The target was a bacterial DUF6504 domain-containing protein, or possibly one domain of it: MTFETIDEPIEVITYFDKKQMKPIRFRWRDRAYRVAAINGIWYDIKGRNREYHFHVATRESGSFELIYDSGDFVWKLGRVCLDD

The starting binder was an antibody Fv: VH: QVQLVQSGAEVKKPGASVKVSCKASGYTSTRGIMSWVRQAPGQGIEWMGWITLNQGYTNYAQKVQGRVTMTTDRSTSTAYMDLRSLRSDDTAVYYCARGGEVTSPYEPSYNGMAVWGQGTTVTVSS VL: DVVMTQSPLSLPVTLGQPASISCRSSQSLLDIWIPEELNWFQQRPGQSPRRLIYKVSNRDSGVPDRFSGSGSGTDFTLKISRVEAEDVGFYYCMQNQKDSFTFGGGTKVEIK

Backbone model:
Amino acid sequence: MTFETIDEPIEVITYFDKKQMKPIRFRWRDRAYRVAAINGIWYDIKGRNREYHFHVATRESGSFELIYDSGDFVWKLGRVCLDD
Amino acid sequence: QVQLVQSGAEVKKPGASVKVSCKASGYTSTRGIMSWVRQAPGQGIEWMGWITLNQGYTNYAQKVQGRVTMTTDRSTSTAYMDLRSLRSDDTAVYYCARGGEVTSPYEPSYNGMAVWGQGTTVTVSS
Amino acid sequence: DVVMTQSPLSLPVTLGQPASISCRSSQSLLDIWIPEELNWFQQRPGQSPRRLIYKVSNRDSGVPDRFSGSGSGTDFTLKISRVEAEDVGFYYCMQNQKDSFTFGGGTKVEIK
Repeated sequence: MTFETIDEPIEVITYFDKKQMKPIRFRWRDRAYRVAAINGIWYDIKGRNREYHFHVATRESGSFELIYDSGDFVWKLGRVCLDD
Repeated sequence: QVQLVQSGAEVKKPGASVKVSCKASGYTSTRGIMSWVRQAPGQGIEWMGWITLNQGYTNYAQKVQGRVTMTTDRSTSTAYMDLRSLRSDDTAVYYCARGGEVTSPYEPSYNGMAVWGQGTTVTVSS
Repeated sequence: DVVMTQSPLSLPVTLGQPASISCRSSQSLLDIWIPEELNWFQQRPGQSPRRLIYKVSNRDSGVPDRFSGSGSGTDFTLKISRVEAEDVGFYYCMQNQKDSFTFGGGTKVEIK
């Protein structure tokens, strides 16, 4: 499994369930991806803020690291694995 | 040319299990999902679930939830559907179906069942 | 789950005449990013289903141009402009917009 670092801003539809937020689908380079599973959630401390990492699999294929910056309220795409 | 080839017909007794295989050929990518559907004699098409081909995540129809397990073997390009606790109303032709070939590394798969297997007849009778 | 309702259930047609099959979804298939994922399948007697139309109106390769799809939201239509003998069989709509896919109940097309 080979991951590539992208580090680009993305648009994410996010659902806040009563316990935590969940990315539902995202758009990257004009293509939409629907989250099929969330494999891992963790955060790093970045100054006074948290940077939340979501490793997801999609119906459209591939594994993606979706990163939410709680200080700026933005999402970015970190690492991707589009392996066959 | 892309093709899905399923395992042969099965006759089972109530309470048994059946495992249907679906081998993909002609594809260069393992992206997207494999869907499984069934069609009882003289009836319409009923969706059973899908599995992501690369990662193995599943989504099952509520009607078969708890009795079905879908798996993949990437080394043989084969998907499997295992239905347990068979009843006479599970008698049907079972189909696997998959999206078309995806050649661009970043292109998302369209999972609208472009390619179908030939079907596997499963008969459940006492 | 999204319920897909087809009408009519049976459609006897005269050769060379048009045919029209309706499919309605219990929920809108509109989405802000994803074009409507409404598909049409043909199942000839004794055969596996074959996709004719995807994403409402796009014909698959090898599908005759007498087949066309249209619609939006909750209302979708498959039209055959001039029915031929080879068009006998069952037709199904299916949505793969939501996580759980659902098929319509089917429409039998037969020559009268």

Heavy and light chain residues carry the prefixes H: and L:, and target residues carry none. Numbering is sequential along each chain and follows no antibody scheme. All structures and binding effects here came from computation, and none was measured.

The site consisted mostly of target strands and the loop around R59 and E60. R59 lay against H:W50 and L:F101 and formed a salt bridge with L:D99. In CDR-L1, L:W33 covered E11 to I13, R25 to R27 and A32, while L:D31 and L:E37 paired with R25 and R34. CDR-H3 reached Y33, E60 and their surroundings. This starting Fv was the first reference, the design on which mutations were made and against which they were judged.

The first design, H:S109→D, replaced a CDR-H3 serine that hydrogen bonded to the E60 backbone. Predicted binding was about the same, and the reference stayed. The aspartate had no lasting contact, but H:R31, H:G32 and H:Y110 gained contacts with E60 or S61, which may have compensated.

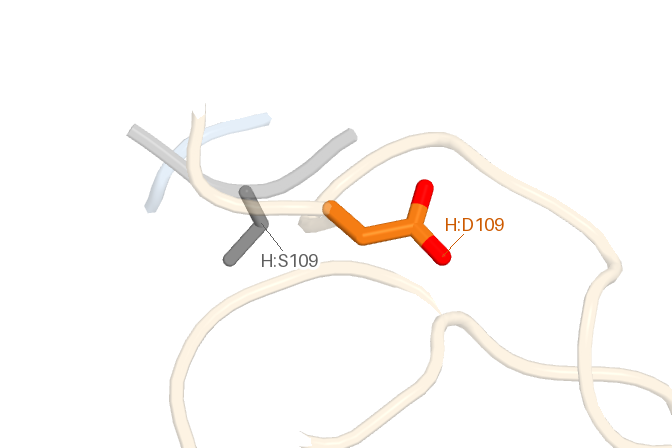
H:S109→D with the old binder overlaid on the new pose, the old side chain gray and the new orange; target residues, blue in other close-ups, are too distant to appear. Throughout, dashed lines are the polar contacts of just the one model drawn; the text counts only contacts that most of the models share.

In H:P105→L/H:Y106→D/L:F101→L, the proline had grazed L82 and the phenylalanine had rested on R59. The tyrosine had hydrogen bonded to E4 and Y33 and lain against W28 and L82. The design was less likely to bind, by the model. The aspartate held no contact, both leucines only brushed the target, and the L:D99 bridge to R59 broke. Lost aromatic packing was a plausible cause, though no mutation was isolated.

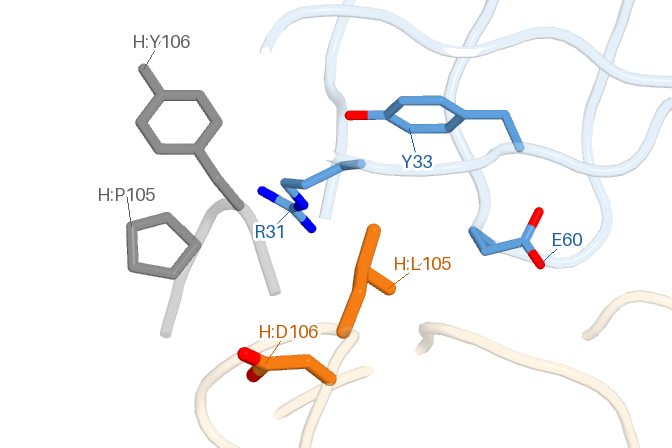
H:Y106→D and H:P105→L near R31, Y33 and E60, with the old binder overlaid on the new pose.

H:S29→K altered a CDR-H1 residue that just reached D84. By the score it was level with the reference, and it was not kept. The lysine found no stable partner, and H:R31 came away from S61. A positive charge near an acidic residue did not guarantee a salt bridge.

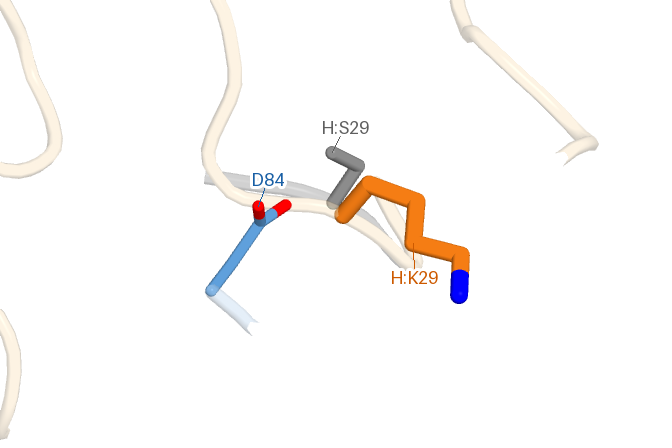
H:S29→K beside D84.

H:Y106→E changed only the tyrosine that met E4, W28, Y33 and L82. It was about as likely to bind, by the model, so the reference stood. The glutamate made just a backbone hydrogen bond to R31, while H:G32 gained one to S61. The tyrosine's contacts thus appeared replaceable.

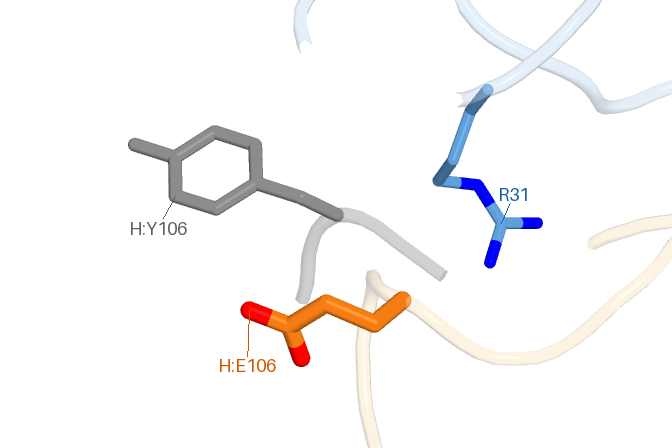
H:Y106→E near R31, with the old binder overlaid on the new pose.

Next came H:T28→H/H:N54→Y/H:S109→K. The threonine had skimmed D84, the asparagine had lightly touched S61, D83 and D84, and the serine had bonded to E60. The combination was predicted to impair binding. The new tyrosine settled against M1 and D83, but the histidine was unengaged, the lysine merely grazed R31, and H:Y106 left E4 and W28. Earlier designs had tolerated similar losses, so the contacts gave no clear cause.

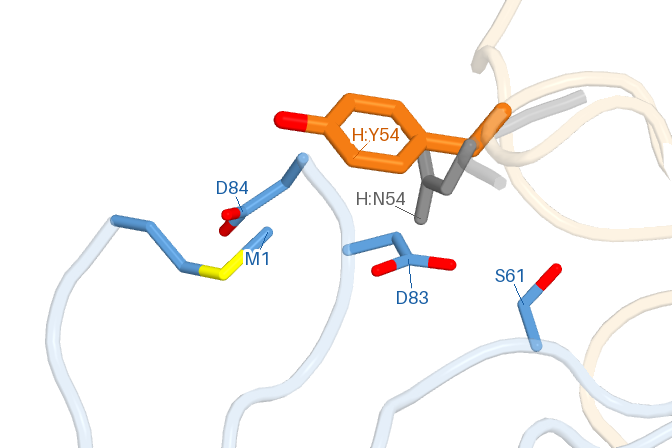
H:N54→Y with M1, S61, D83 and D84.

H:W50→I removed the CDR-H2 ring that lay against A36 and R59. This single mutation was predicted to weaken binding. Isoleucine made no steady contact, and R59 lost its links to H:N111 and L:D99, although it gained L:E37 as a partner. The broad indole probably helped position the arginine in a way that a smaller, branched side chain could not.

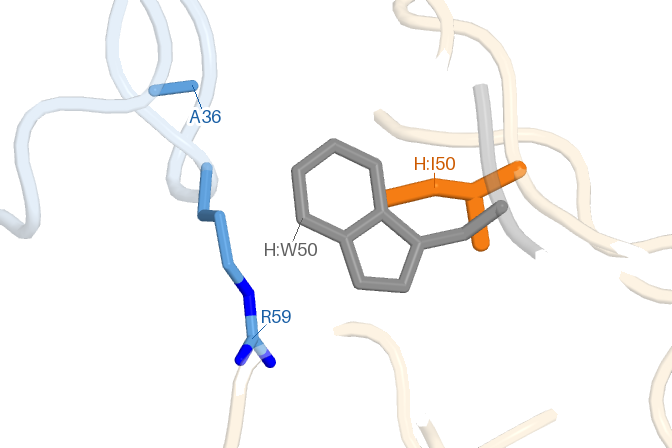
H:W50→I with A36 and R59.

H:Q55→N/H:Y106→Q/H:N111→R changed a glutamine resting on A57, the tyrosine beside E4 and W28, and an asparagine bonded to the R59 backbone. The design was far less likely to bind, by the model. No reliable binding arrangement emerged, so its contacts could not be read. An arginine close to R59 might have caused crowding or repulsion, but that remained conjecture.

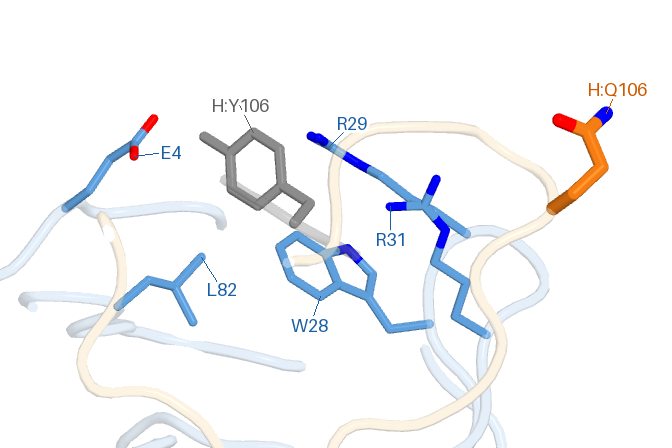
H:Y106→Q, with the variant overlaid on the earlier pose, near E4, W28, R29, R31 and L82.

H:R31→Y replaced a CDR-H1 arginine that leaned on S61. It was predicted to improve binding and became the reference. The tyrosine lay across S61, G62 and D83 and hydrogen bonded to the D83 backbone. H:G32 also paired backbone to backbone with S61, and H:P105 met V80, although H:Y106 left L82. The stiff ring probably fitted between these loop segments better than a flexible arginine.

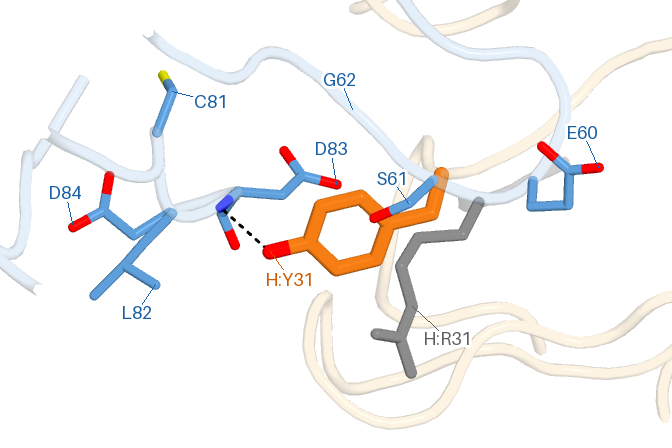
H:R31→Y among E60 to G62 and C81 to D84.

On that background came H:Q55→E/H:Y106→R/L:N96→D. The glutamine had contacted A57 and S63, the tyrosine E4, W28 and V80, and the asparagine's backbone R59. The design was superior by the score and took over as the reference. H:E55 added packing against G62 and a bond to the S63 backbone, and L:D96 added a backbone bond to R34. H:R106 formed a salt bridge with E4 and stayed against W28, though near the like charge of R29. Better polar pairing may have explained the gain, but the credit belonged to the set.

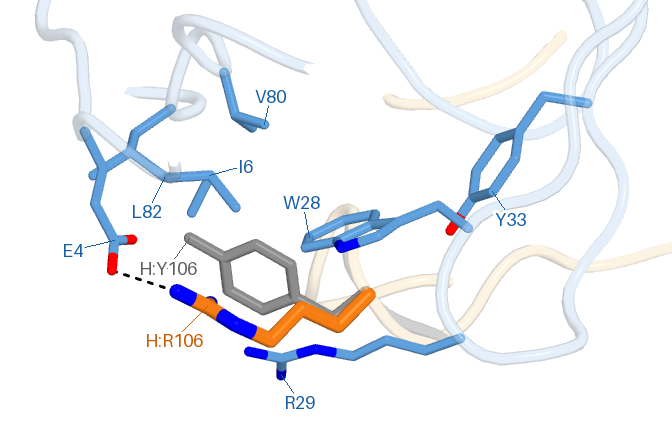
H:Y106→R with nearby target residues including E4, W28, R29 and V80.

H:T30→V/H:Y57→I/H:Y110→W removed a hydroxyl from each heavy chain CDR. H:T30 had bonded to D83, H:Y57 had covered A37, N39 and A57, and H:Y110 had lain against A32 and E60, bonding to the A32 backbone. Binding was predicted to weaken greatly. The isoleucine met A36 and A37, but the valine and tryptophan held nothing, and H:Y31 and H:G32 lost contacts with D83 and S61. The missing hydrogen bonds may have loosened this whole region.

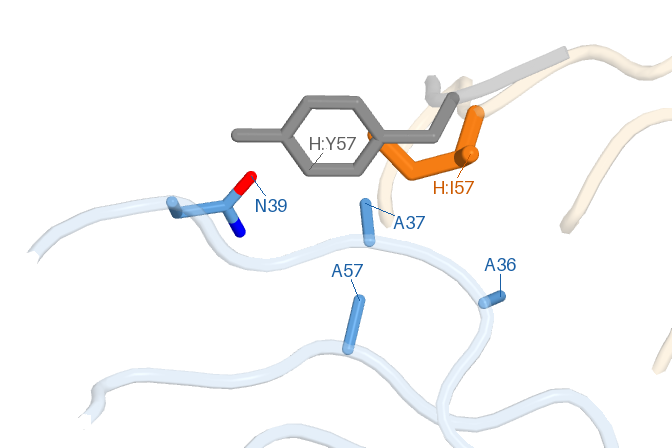
H:Y57→I with A36, A37, N39 and A57.

L:D31→E lengthened the acid paired with R25. Predicted binding hardly changed, and the aspartate was retained. The salt bridge survived, while L:I34 shifted from A32 to R25, suggesting that either length of acid could serve.

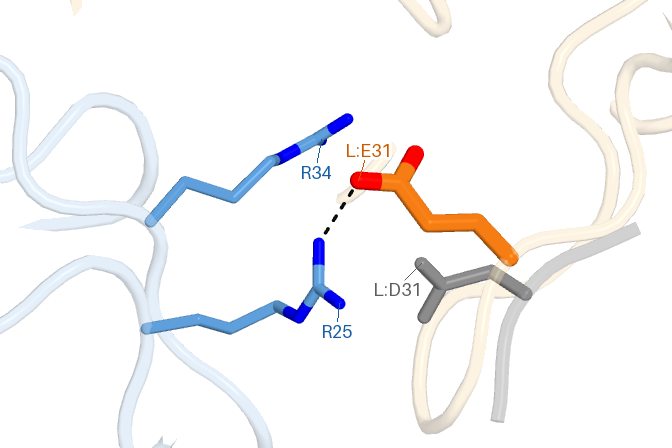
L:D31→E with R25 and R34.

In H:S29→R/H:T30→N/H:V102→I, the serine had brushed D83, the threonine had hydrogen bonded to it, and the valine had skimmed E60. The design was neither superior nor inferior by the score and was set aside. The arginine engaged D83 and bridged to D84, but H:R74 lost its bridge to D83. The asparagine kept only the backbone bond, and the isoleucine still skimmed E60. Gains and losses seemed to cancel.

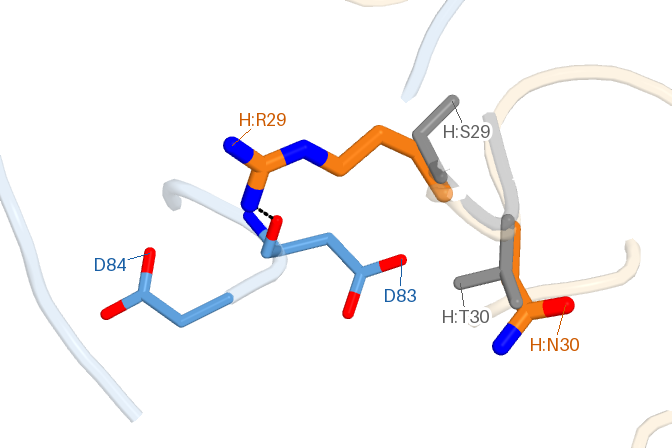
H:S29→R and H:T30→N beside D83 and D84.

H:T28→N/H:E107→M/L:Q97→Y altered a threonine at the fringe of D83, a glutamate paired with target R31, and a glutamine whose backbone bonded to R34. It was inferior by the score. The tyrosine's backbone bonded to R34 and R59, the asparagine was unengaged, and methionine lay against R31 with no charge to offer. The lost salt bridge may have mattered, as may the bonds to D83 that H:T30 and H:Y31 gave up.

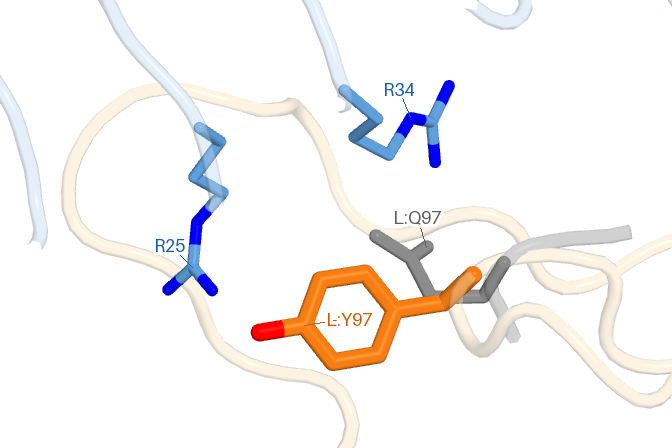
L:Q97→Y with R25 and R34.

H:P105→L was then made alone. In the current reference, this proline lay against F64, V80 and L82, with its backbone bonded to Y33. The mutation was predicted to impair binding. Leucine kept all those contacts and added S61 and G62, so the contacts did not explain the result. Proline restricts the backbone and may have held CDR-H3 in a useful shape.

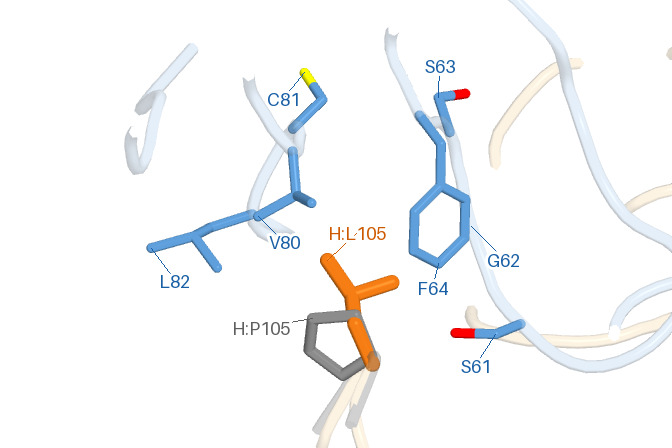
H:P105→L among S61 to F64 and V80 to L82.

H:S29→T/H:I33→A/L:F101→K changed the serine near D83, along with an isoleucine and a phenylalanine that both pressed against R59. The design was far inferior by the score. The threonine and alanine made only glancing contact, and the lysine put a positive charge beside R59. L:D99 and L:E37 lost their salt bridges, although L:D96 gained one to R59. Repulsion and lost packing around that arginine were the likely causes.

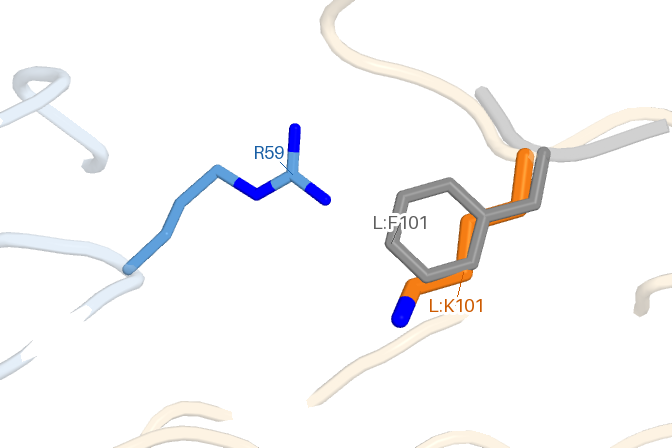
L:F101→K beside R59.

In H:N54→S/H:Y57→V/H:G112→P, the asparagine had grazed G62 and D83, and the glycine had no regular target partner. The tyrosine had covered A37, N39 and A57, hydrogen bonding to N39. The design was predicted to strengthen binding and became the reference. Valine sat against A36 and A37, serine brushed G62, proline stayed off the target, and H:S109 regained its backbone pairing with E60. The contacts offered no clear explanation, though the proline may have steadied CDR-H3.

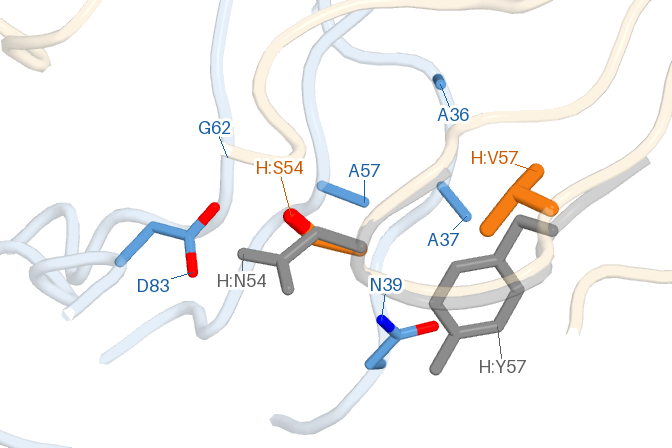
H:Y57→V and H:N54→S with A36, A37, N39, A57, G62 and D83.

H:S29→Y/H:Y110→K/L:D99→Q replaced a serine now resting on D83, the tyrosine against A32 and E60, and the aspartate paired with R59. It was much less likely to bind, by the model. The new tyrosine stayed on D83, but the lysine held no contact and the glutamine bonded instead to the V35 backbone. H:G32 and H:P105 also lost contacts. Losing the R59 bridge, the H:Y110 ring or both probably drove the decline.

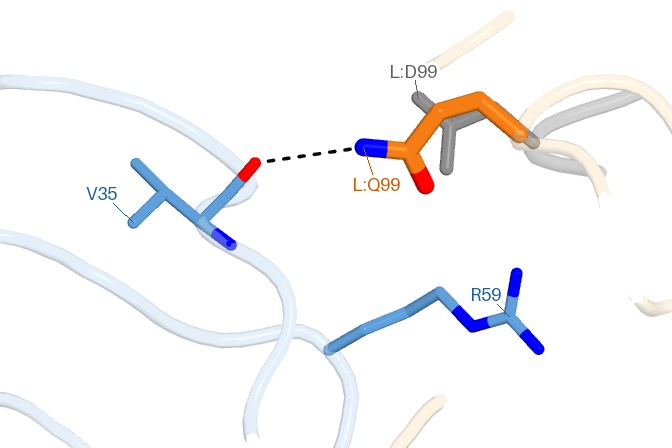
L:D99→Q with V35 and R59.

The best design overall carried H:R31→Y/H:N54→S/H:Q55→E/H:Y57→V/H:Y106→R/H:G112→P/L:N96→D. It had a confidently predicted interface and was far more likely to bind than the start, by the model.

Its sequence was: VH: QVQLVQSGAEVKKPGASVKVSCKASGYTSTYGIMSWVRQAPGQGIEWMGWITLSEGVTNYAQKVQGRVTMTTDRSTSTAYMDLRSLRSDDTAVYYCARGGEVTSPREPSYNPMAVWGQGTTVTVSS VL: DVVMTQSPLSLPVTLGQPASISCRSSQSLLDIWIPEELNWFQQRPGQSPRRLIYKVSNRDSGVPDRFSGSGSGTDFTLKISRVEAEDVGFYYCMQDQKDSFTFGGGTKVEIK

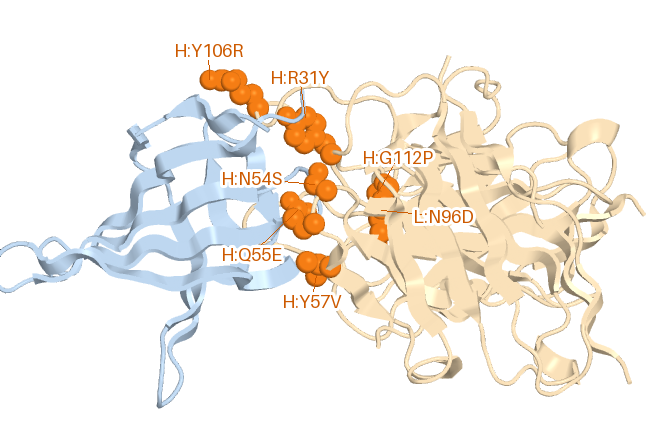
The final complex, with the target pale blue, the binder pale orange and the side chains changed from the start as orange spheres.

The predictions favored a binder that enclosed R59 with the large nonpolar side chains of H:W50, H:I33 and L:F101 and paired it with the acid L:D99. Only H:W50 was tested alone, but every design seen to lose the L:D99 bridge fared worse. Acids at L:31, L:37 and H:107 met the arginines R25, R34 and R31, while L:W33, never mutated, spread across the strands.

In the heavy chain, they favored tyrosine at H:31 against S61 and D83, and proline at H:105 against F64, V80 and L82, each supported by a single mutation. Combined mutations pointed to a hydrogen bonding residue at H:30, glutamate at H:55, arginine at H:106 facing E4, and tyrosine at H:110, along with H:S54, H:V57 and H:P112 as a group. Basic residues at H:29 brought no evident gain. The predictions argued against shrinking the side chains around R59, placing a positive charge beside it, or removing the acids that paired with the target's arginines.